The target is a PDZ domain of glutamate receptor-interacting protein 2 from Xenopus laevis.

Target sequence: TIEITLCKEGNSFGFVMRGGAHEDWHKSRALVVTYVRPGGPADREGTLKVGDRLLCVDGISLHNITHTDALSILRQCSQEGVFQIEYDV

Starting nanobody, numbered sequentially along the chain: EVQLVESGGGLVQPGGSLRLSCAASGGSLSDNSVGWFRQAPGKEREFVAAINARNGKAAYADSVKGRFTISADNSKNTAYLQMNSLKPEDTAVYYCAKDRDYDWDDWGQGTLVTVSS

Here is the predicted structure of the unmutated complex.
């Protein structure tokens, strides 16, 4: 795993993700980055790439959390968010 | 291995309040995050709130934000969920969980909260 720190610009870290918990927890999918906004915080930091998996933000595990709730957690971050990520294999 | 025991559930009227406790033994809560999840009959388990016990940062599901407050007291190895302005839709078995290696691996047995007049 890799840890990165991103700073918000407005209310965003500058990436989009998909996945999240399924109604059957055995079928939950990892949250995966699908887009990194050019010039945004994630792009300027340079580590996060499309296909990377988000594991934690600010030490809060994103496993078994729906996409909607994961977005809410990201919105609740302060100006800085510390992410644990795993790049695509 | 961490063992988690929830308490504080019960029957309460709409608009009422309850505080749930999650006492840990066999390990410390301070290493990672603690979360609360809930499951209503016939529905999937859903996230309620989580807190990073090391730094106190918390996050909430949209459906409970502004009404519920999660906290942790590391000296008592206990996490709490203060639930205010309760609605019938909050009726569920509430589970606390502790993450390990970025996964919610340790779970309590659950405590029932019923919100009904």
């Amino acid at each position: 795993t890799i840890e990165i720190t991103l700073c918000k610009e407005g209310n965003s870290f500058g990436f989009v993700m998909r996945g999240g918990a399924h109604e059957d927890w055995h079928k939950s999918r990892a949250l995966v980055v699908t887009y990194v906004r050019p010039g945004g915080p994630a792009d300027r930091e340079g580590t996060l790439k499309v296909g990377d998996r988000l594991l934690c933000v600010d030490g809060i595990s994103l496993h078994n959390i729906t996409h909607t709730d994961a977005l809410s957690i990201l919105r609740q971050c302060s100006q800085e968010g510390v992410f644990q990520i795993e790049y695509d294999v | 291995e961490v063992q988690l025991v929830e308490s504080g559930g019960g029957l309460v009227q709409p608009g009422g309040s309850l505080r749930l406790s999650c006492a840990a033994s066999g390990g410390s809560l301070s290493d990672n995050s603690v979360g609360w999840f809930r499951q209503a009959p016939g529905k999937e388990r859903e996230f309620v709130a989580a807190i990073n016990a090391r730094n106190g940062k918390a996050a909430y599901a949209d459906s409970v934000k502004g009404r519920f407050t999660i906290s942790a007291d590391n000296s008592k190895n206990t996490a709490y969920l203060q639930m205010n302005s309760l609605k019938p839709e909050d009726t569920a078995v509430y589970y606390c969980a502790k993450d390990r290696d970025y996964d919610w691996d340790d779970w309590g047995q659950g405590t029932l909260v019923t919100v009904s007049s």

All structures and outcomes here come from computed predictions, not from measurements.

## Mutant 1: K57R+A58Q

In the binder's CDR2, Lys57 forms a salt bridge with target Asp58, while Ala58 grazes target Ile60 and Gln76. For predicted binding, K57R+A58Q is inconsequential, so the parent sequence stays. Arg57 keeps the salt bridge and Gln58 remains peripheral, which probably explains the tie.

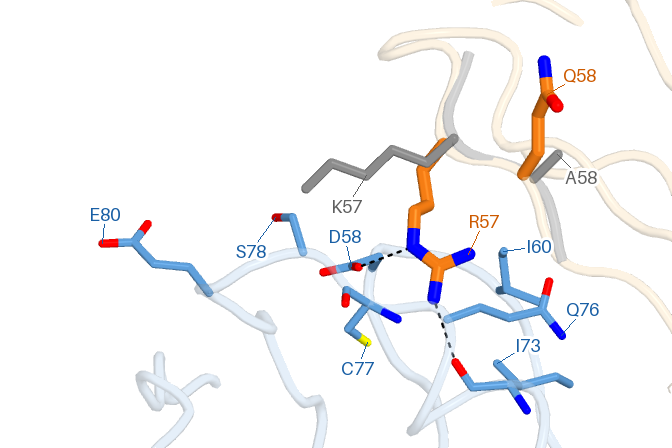
K57R+A58Q near target Asp58, Ile60 and Gln76, with old side chains gray, new ones orange and target residues blue. In every panel, a dashed line is a polar contact in that particular model; the description keeps to bonds found in a majority of the models.

## Mutant 2: W104Y

Trp104 in CDR3 rests against target Ser61 and His63 and hydrogen-bonds to the His63 backbone. The replacement is computed to be neutral and is not kept. Tyr104 retains only the Ser61 contact, so a smaller polar aromatic seems adequate even without the His63 interactions.

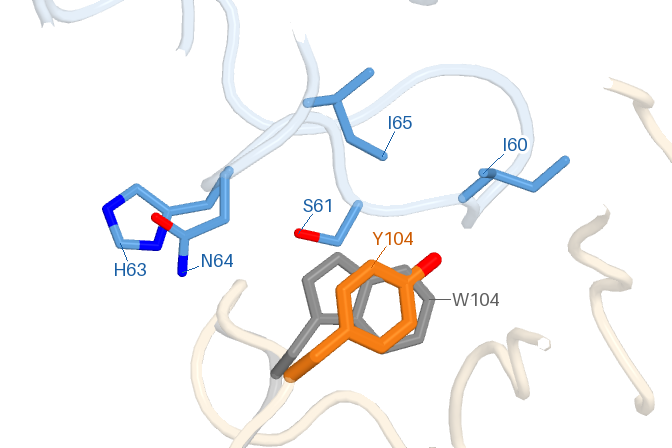
W104Y beside target Ser61 and His63.

## Mutant 3: D103R

Asp103 in CDR3 touches target His63 and hydrogen-bonds to it. For the D103R variant, predicted affinity rises, and it becomes the parent sequence.

Arg103 lies against His63 without that bond, while binder Trp104 gains a hydrogen bond from its own backbone to His63. Binder Glu44 also no longer has the like charge of target Glu23 close by. The gain may come from these adjustments more than from a direct arginine contact.

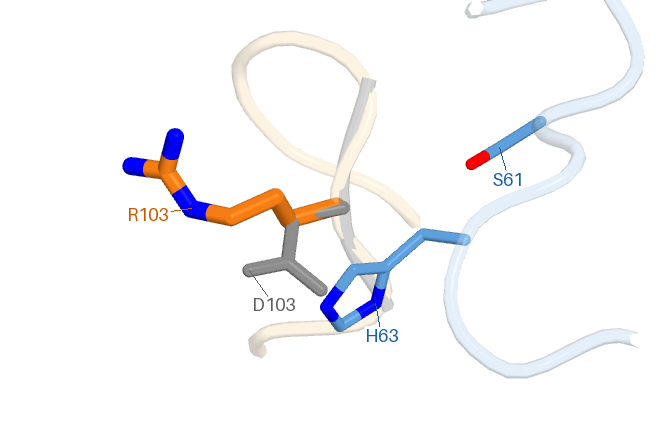
D103R with target Ser61 and His63.

## Mutant 4: W104Y

This replacement returns alongside Arg103, where Trp104 contacts target Ser61 and His63 and hydrogen-bonds with the latter. With tyrosine in place, modelled binding stays flat, and Trp104 is retained. Tyr104 touches both residues, keeps the bond from its backbone to His63 and bonds to the Ser61 backbone, apparently an even trade.

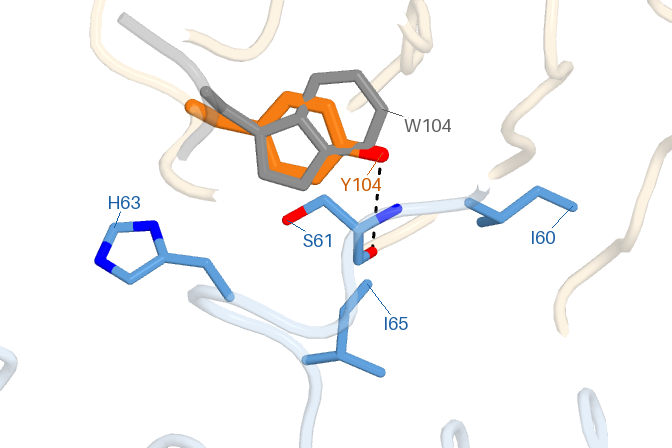
W104Y near target Ile60, Ser61, His63 and Ile65.

## Mutant 5: W104Q

Glutamine removes the ring that Trp104 lays against target Ser61 and His63. This seems to hurt predicted binding, and the mutant is dropped. The pose shifts, placing Gln104 against target Trp25, and binder Tyr102 loses target Leu55, Cys56 and its backbone bond to Ser61. A flexible amide probably cannot hold CDR3 in place as the indole does.

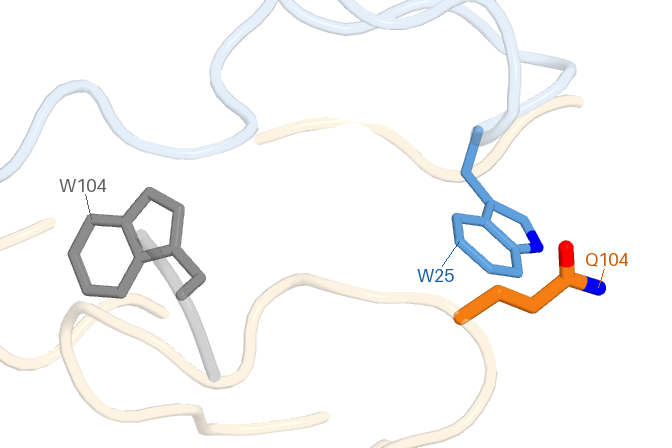
W104Q near target Trp25, with the old binder laid onto the new pose.

## Mutant 6: D31N+A58S

Asp31 in CDR1 has no lasting target contact, and binder Ala58 only brushes target Ile60 and Gln76. The computed association is on par with that of the parent sequence, which stays. Asn31 and Ser58 are just as uninvolved, so their altered charge and polarity likely have little to act on.

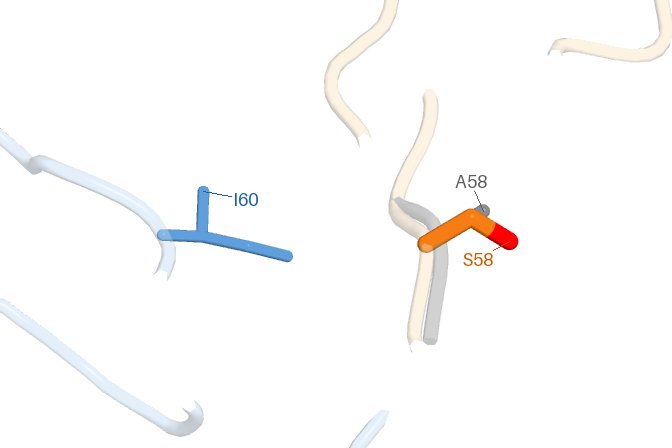
A58S beside target Ile60.

## Mutant 7: N52Y+D99T

Asn52 in CDR2 hydrogen-bonds to the backbone of target Asp58, and Asp99 in CDR3 sits against target Ser61. For predicted binding, the pair is beneficial, and both replacements enter the parent sequence.

Tyr52 lies on target Gly59, whose lack of a side chain may leave room for a flat ring, while Thr99 hardly reaches Ser61. Binder Asn55 now bonds to the Asp58 backbone, binder Ser33 adds a bond to the Ser61 backbone, and framework Phe37 meets target Ile65. These gains may outweigh binder Tyr102 leaving target Cys56 and Gln84. Neither replacement is tested alone, so neither can take the credit.

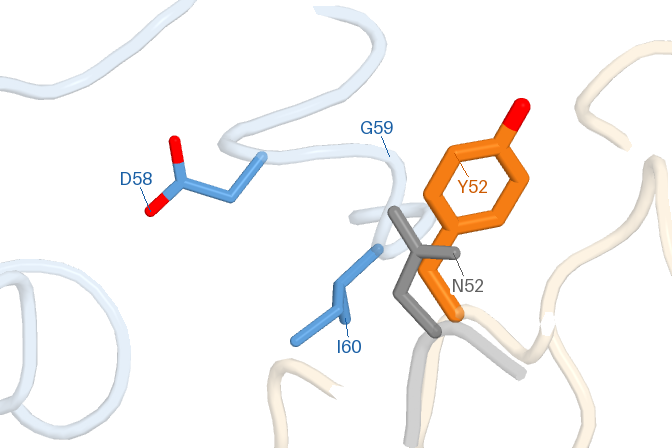
N52Y by target Asp58, Gly59 and Ile60.

## Mutant 8: S33A+W104Y

Ser33 in CDR1 hydrogen-bonds to the backbones of target Gly59 and Ser61, and binder Trp104 covers target Ser61 and His63. The combination is neutral in the prediction and is not adopted. Ala33 loses the serine's bonds, while Tyr104 hydrogen-bonds with both Ser61 and His63. Either the Ser33 hydroxyl matters little or the tyrosine compensates.

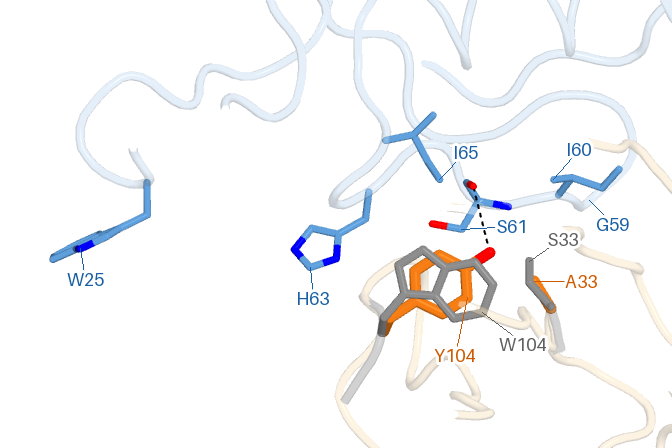
S33A+W104Y around target Gly59, Ile60, Ser61 and His63.

## Mutant 9: A59S+Y102M

Ala59 in CDR2 touches Ile73 on the target's helix. Tyr102 in CDR3 contacts target Leu55 and His63, and its backbone bonds to Ser61. Predicted affinity for this variant falls, so the parent sequence stands.

Ser59 still touches Ile73. Met102 keeps Leu55 and the backbone bond but exchanges His63 for Cys56 and Gln84, and binder Asn55 loses its bond to target Asp58. A hydroxyl beside hydrophobic Ile73 or the missing ring could each be responsible.

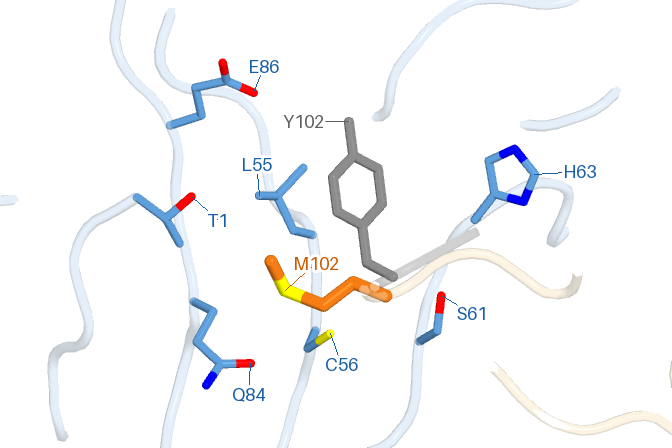
Y102M among target Leu55, Cys56, Ser61, His63 and Gln84.

## Mutant 10: A58S

Binder Ala58, at the fringe of target Ile60 and Gln76, is now replaced alone. If A58S is applied, expected binding stays flat, and alanine is kept. Ser58 is equally marginal, suggesting that its hydroxyl finds no useful partner.

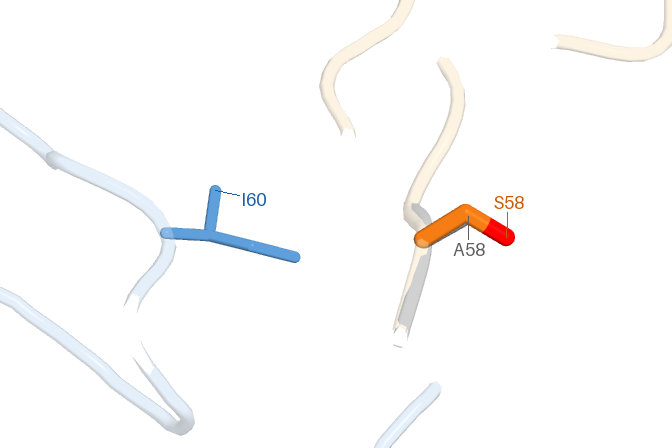
A58S next to target Ile60.

## Mutant 11: Y102H+R103S

Binder Tyr102 spans target Leu55 and His63, and binder Arg103 also leans on His63. Together the replacements seem to hurt predicted binding badly and are discarded. His102 keeps Leu55 and the backbone bond to target Ser61 but trades His63 for Cys56, while Ser103 touches and hydrogen-bonds to His63. The earlier Asp103 made such a bond too and ranked below arginine, so it appears a poor substitute, though His102 may share the blame.

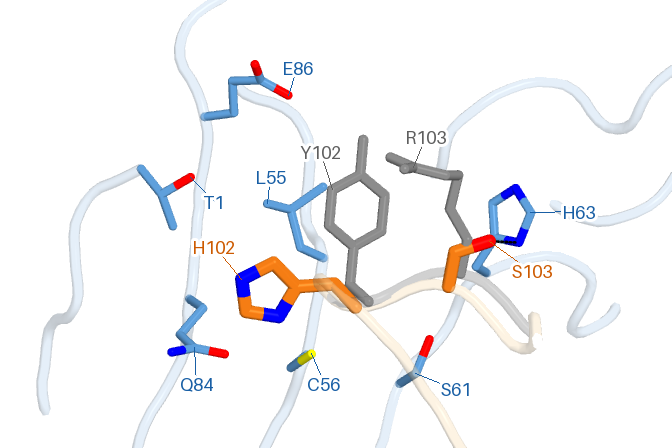
Y102H+R103S near target Leu55, Cys56, Ser61 and His63.

## Mutant 12: W104F

Phenylalanine keeps a ring where Trp104 meets target Ser61 and His63 but cannot make its side-chain hydrogen bond. The modelled association is strongly disfavored relative to the parent sequence, which remains.

Like Gln104, Phe104 ends up against target Trp25, and binder Tyr102 loses its hold on Ser61 and His63. Since tyrosine is tolerated, the position seems to need both a ring and a polar group, although Tyr104 does not form a hydrogen bond in every model.

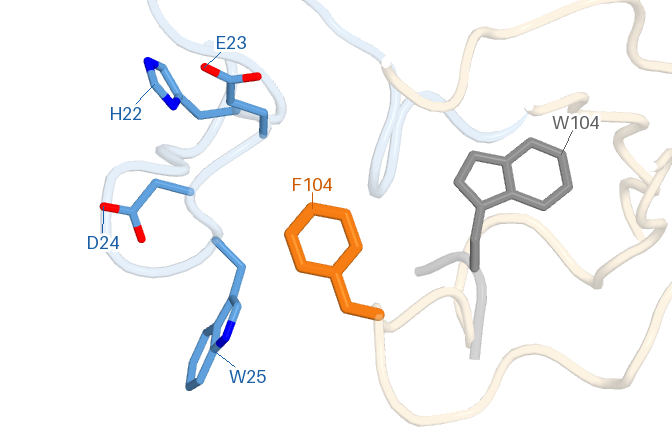
W104F near target Glu23 and Trp25, with the old binder laid onto the new pose.

## Mutant 13: A59N+Y102W

Both side chains grow: binder Ala59 against target Ile73, and binder Tyr102 against target Leu55 and His63. The pair is very harmful to predicted binding and is rejected. The model finds no reliable placement for the binder, so there are no contacts to interpret. Crowding at either site is possible but remains a guess.

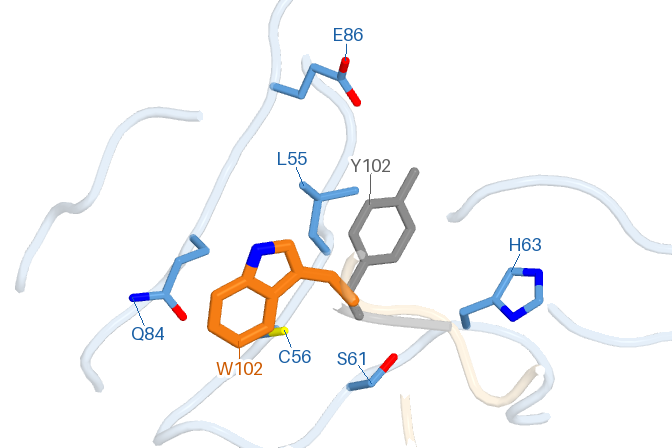
Y102W with target Leu55, Cys56, Ser61 and His63.

## Mutant 14: K57R+A59V

Binder Lys57 pairs with target Asp58, and binder Ala59 touches target Ile73. For computed binding, the combination is detrimental and is not carried forward.

Arg57 keeps the salt bridge and adds a bond to the target's Gln76 backbone. Val59 reaches target Ile60 and Gln76 as well as Ile73, but binder Asn55 loses its bond to Asp58. K57R appeared in a neutral pair earlier, so I suspect the branched valine displaces CDR2, though this is not isolated.

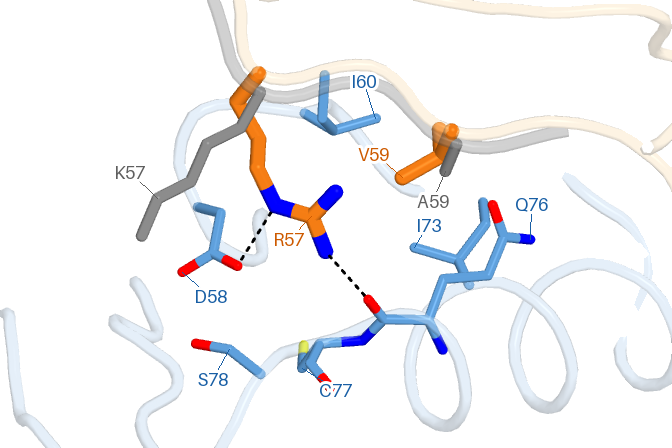
K57R+A59V near target Asp58, Ile60, Ile73 and Gln76.

## Mutant 15: A58T+R103L

Binder Ala58 skims target Ile60 and Gln76, while binder Arg103 rests on target His63. Predicted affinity falls sharply, leaving the parent sequence unchanged. Thr58 stays peripheral and Leu103 still touches His63, but binder Tyr102 moves from target Leu55 and His63 to Cys56 and Gln84. Position 58 has tolerated other replacements, so losing arginine's length or charge is the likelier cause.

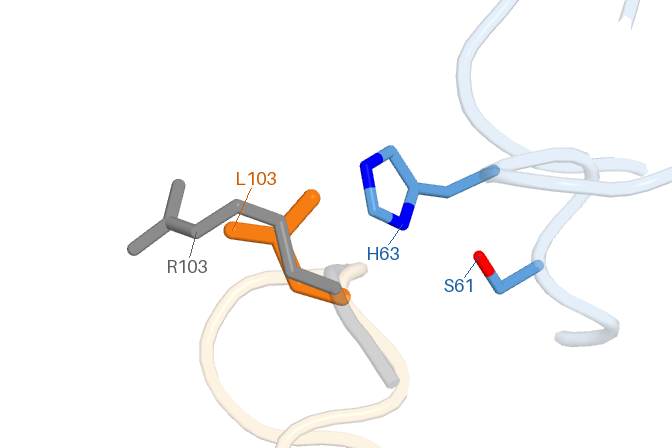
R103L beside target Ser61 and His63.

## Mutant 16: Y52W

Tyr52 in CDR2 lies over target Gly59. If Y52W is applied, modelled binding goes down steeply, and tyrosine stays. Trp52 touches both Asp58 and Gly59 on the target, but the bonds from binder Asn55 to Asp58 and binder Ser33 to Ser61 disappear, as does binder Tyr102's contact with His63. The larger ring probably pushes its neighbors out of position.

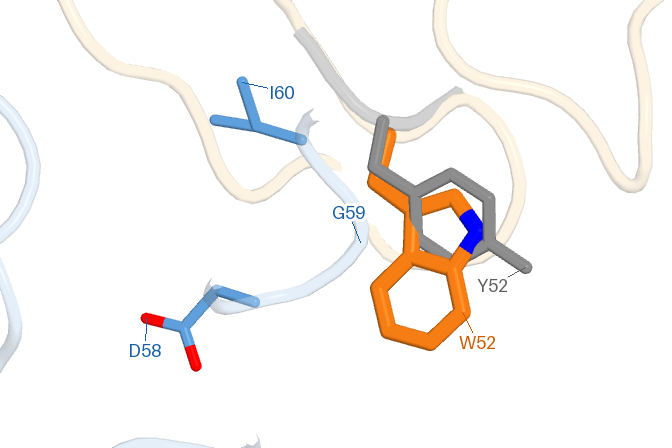
Y52W by target Asp58, Gly59 and Ile60.

## What the predictions favor

The best design is mutant 7, carrying N52Y+D99T+D103R. It is predicted to bind far better than the starting nanobody, with moderate confidence in the modelled interface.

Final sequence: EVQLVESGGGLVQPGGSLRLSCAASGGSLSDNSVGWFRQAPGKEREFVAAIYARNGKAAYADSVKGRFTISADNSKNTAYLQMNSLKPEDTAVYYCAKTRDYRWDDWGQGTLVTVSS

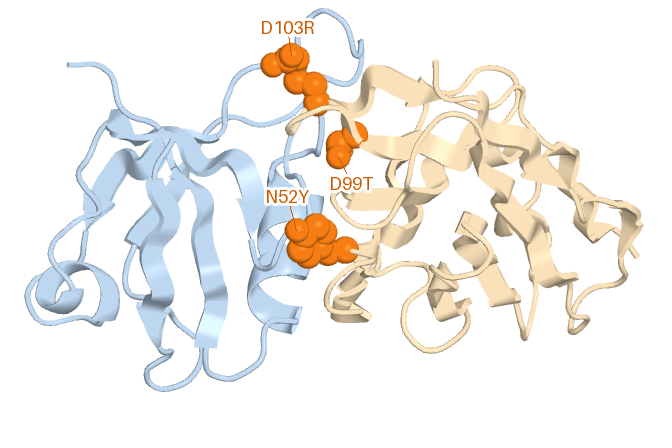
The final complex, with the target pale blue, the binder pale orange and side chains that differ from the start as orange spheres.

Around target Leu55, Ser61 and His63, the predictions favor a CDR3 with Tyr102, Arg103 and an aromatic residue capable of hydrogen bonding at 104, either tryptophan or tyrosine. At the target's Asp58 and Gly59 loop, they favor binder Tyr52 (introduced with Thr99), a backbone bond through Asn55 and a positive side chain at 57. Small Ala59 suits target Ile73, while binder positions 31 and 58 appear permissive.

The framework also carries the interface, though it is never varied. Its Phe37 and Phe47 cover target Ile65, with Phe47 also reaching Asp69 and Ile73. The backbone of binder Tyr60 bonds to target Ser72 and Gln76, and binder Asp62 pairs with target Arg75.

The predictions argue against phenylalanine or glutamine at binder position 104, tryptophan at 52 and a return to aspartate at 103. They also discourage enlarging Ala59, replacing Tyr102, or putting serine or leucine at 103, although that evidence comes only from paired replacements.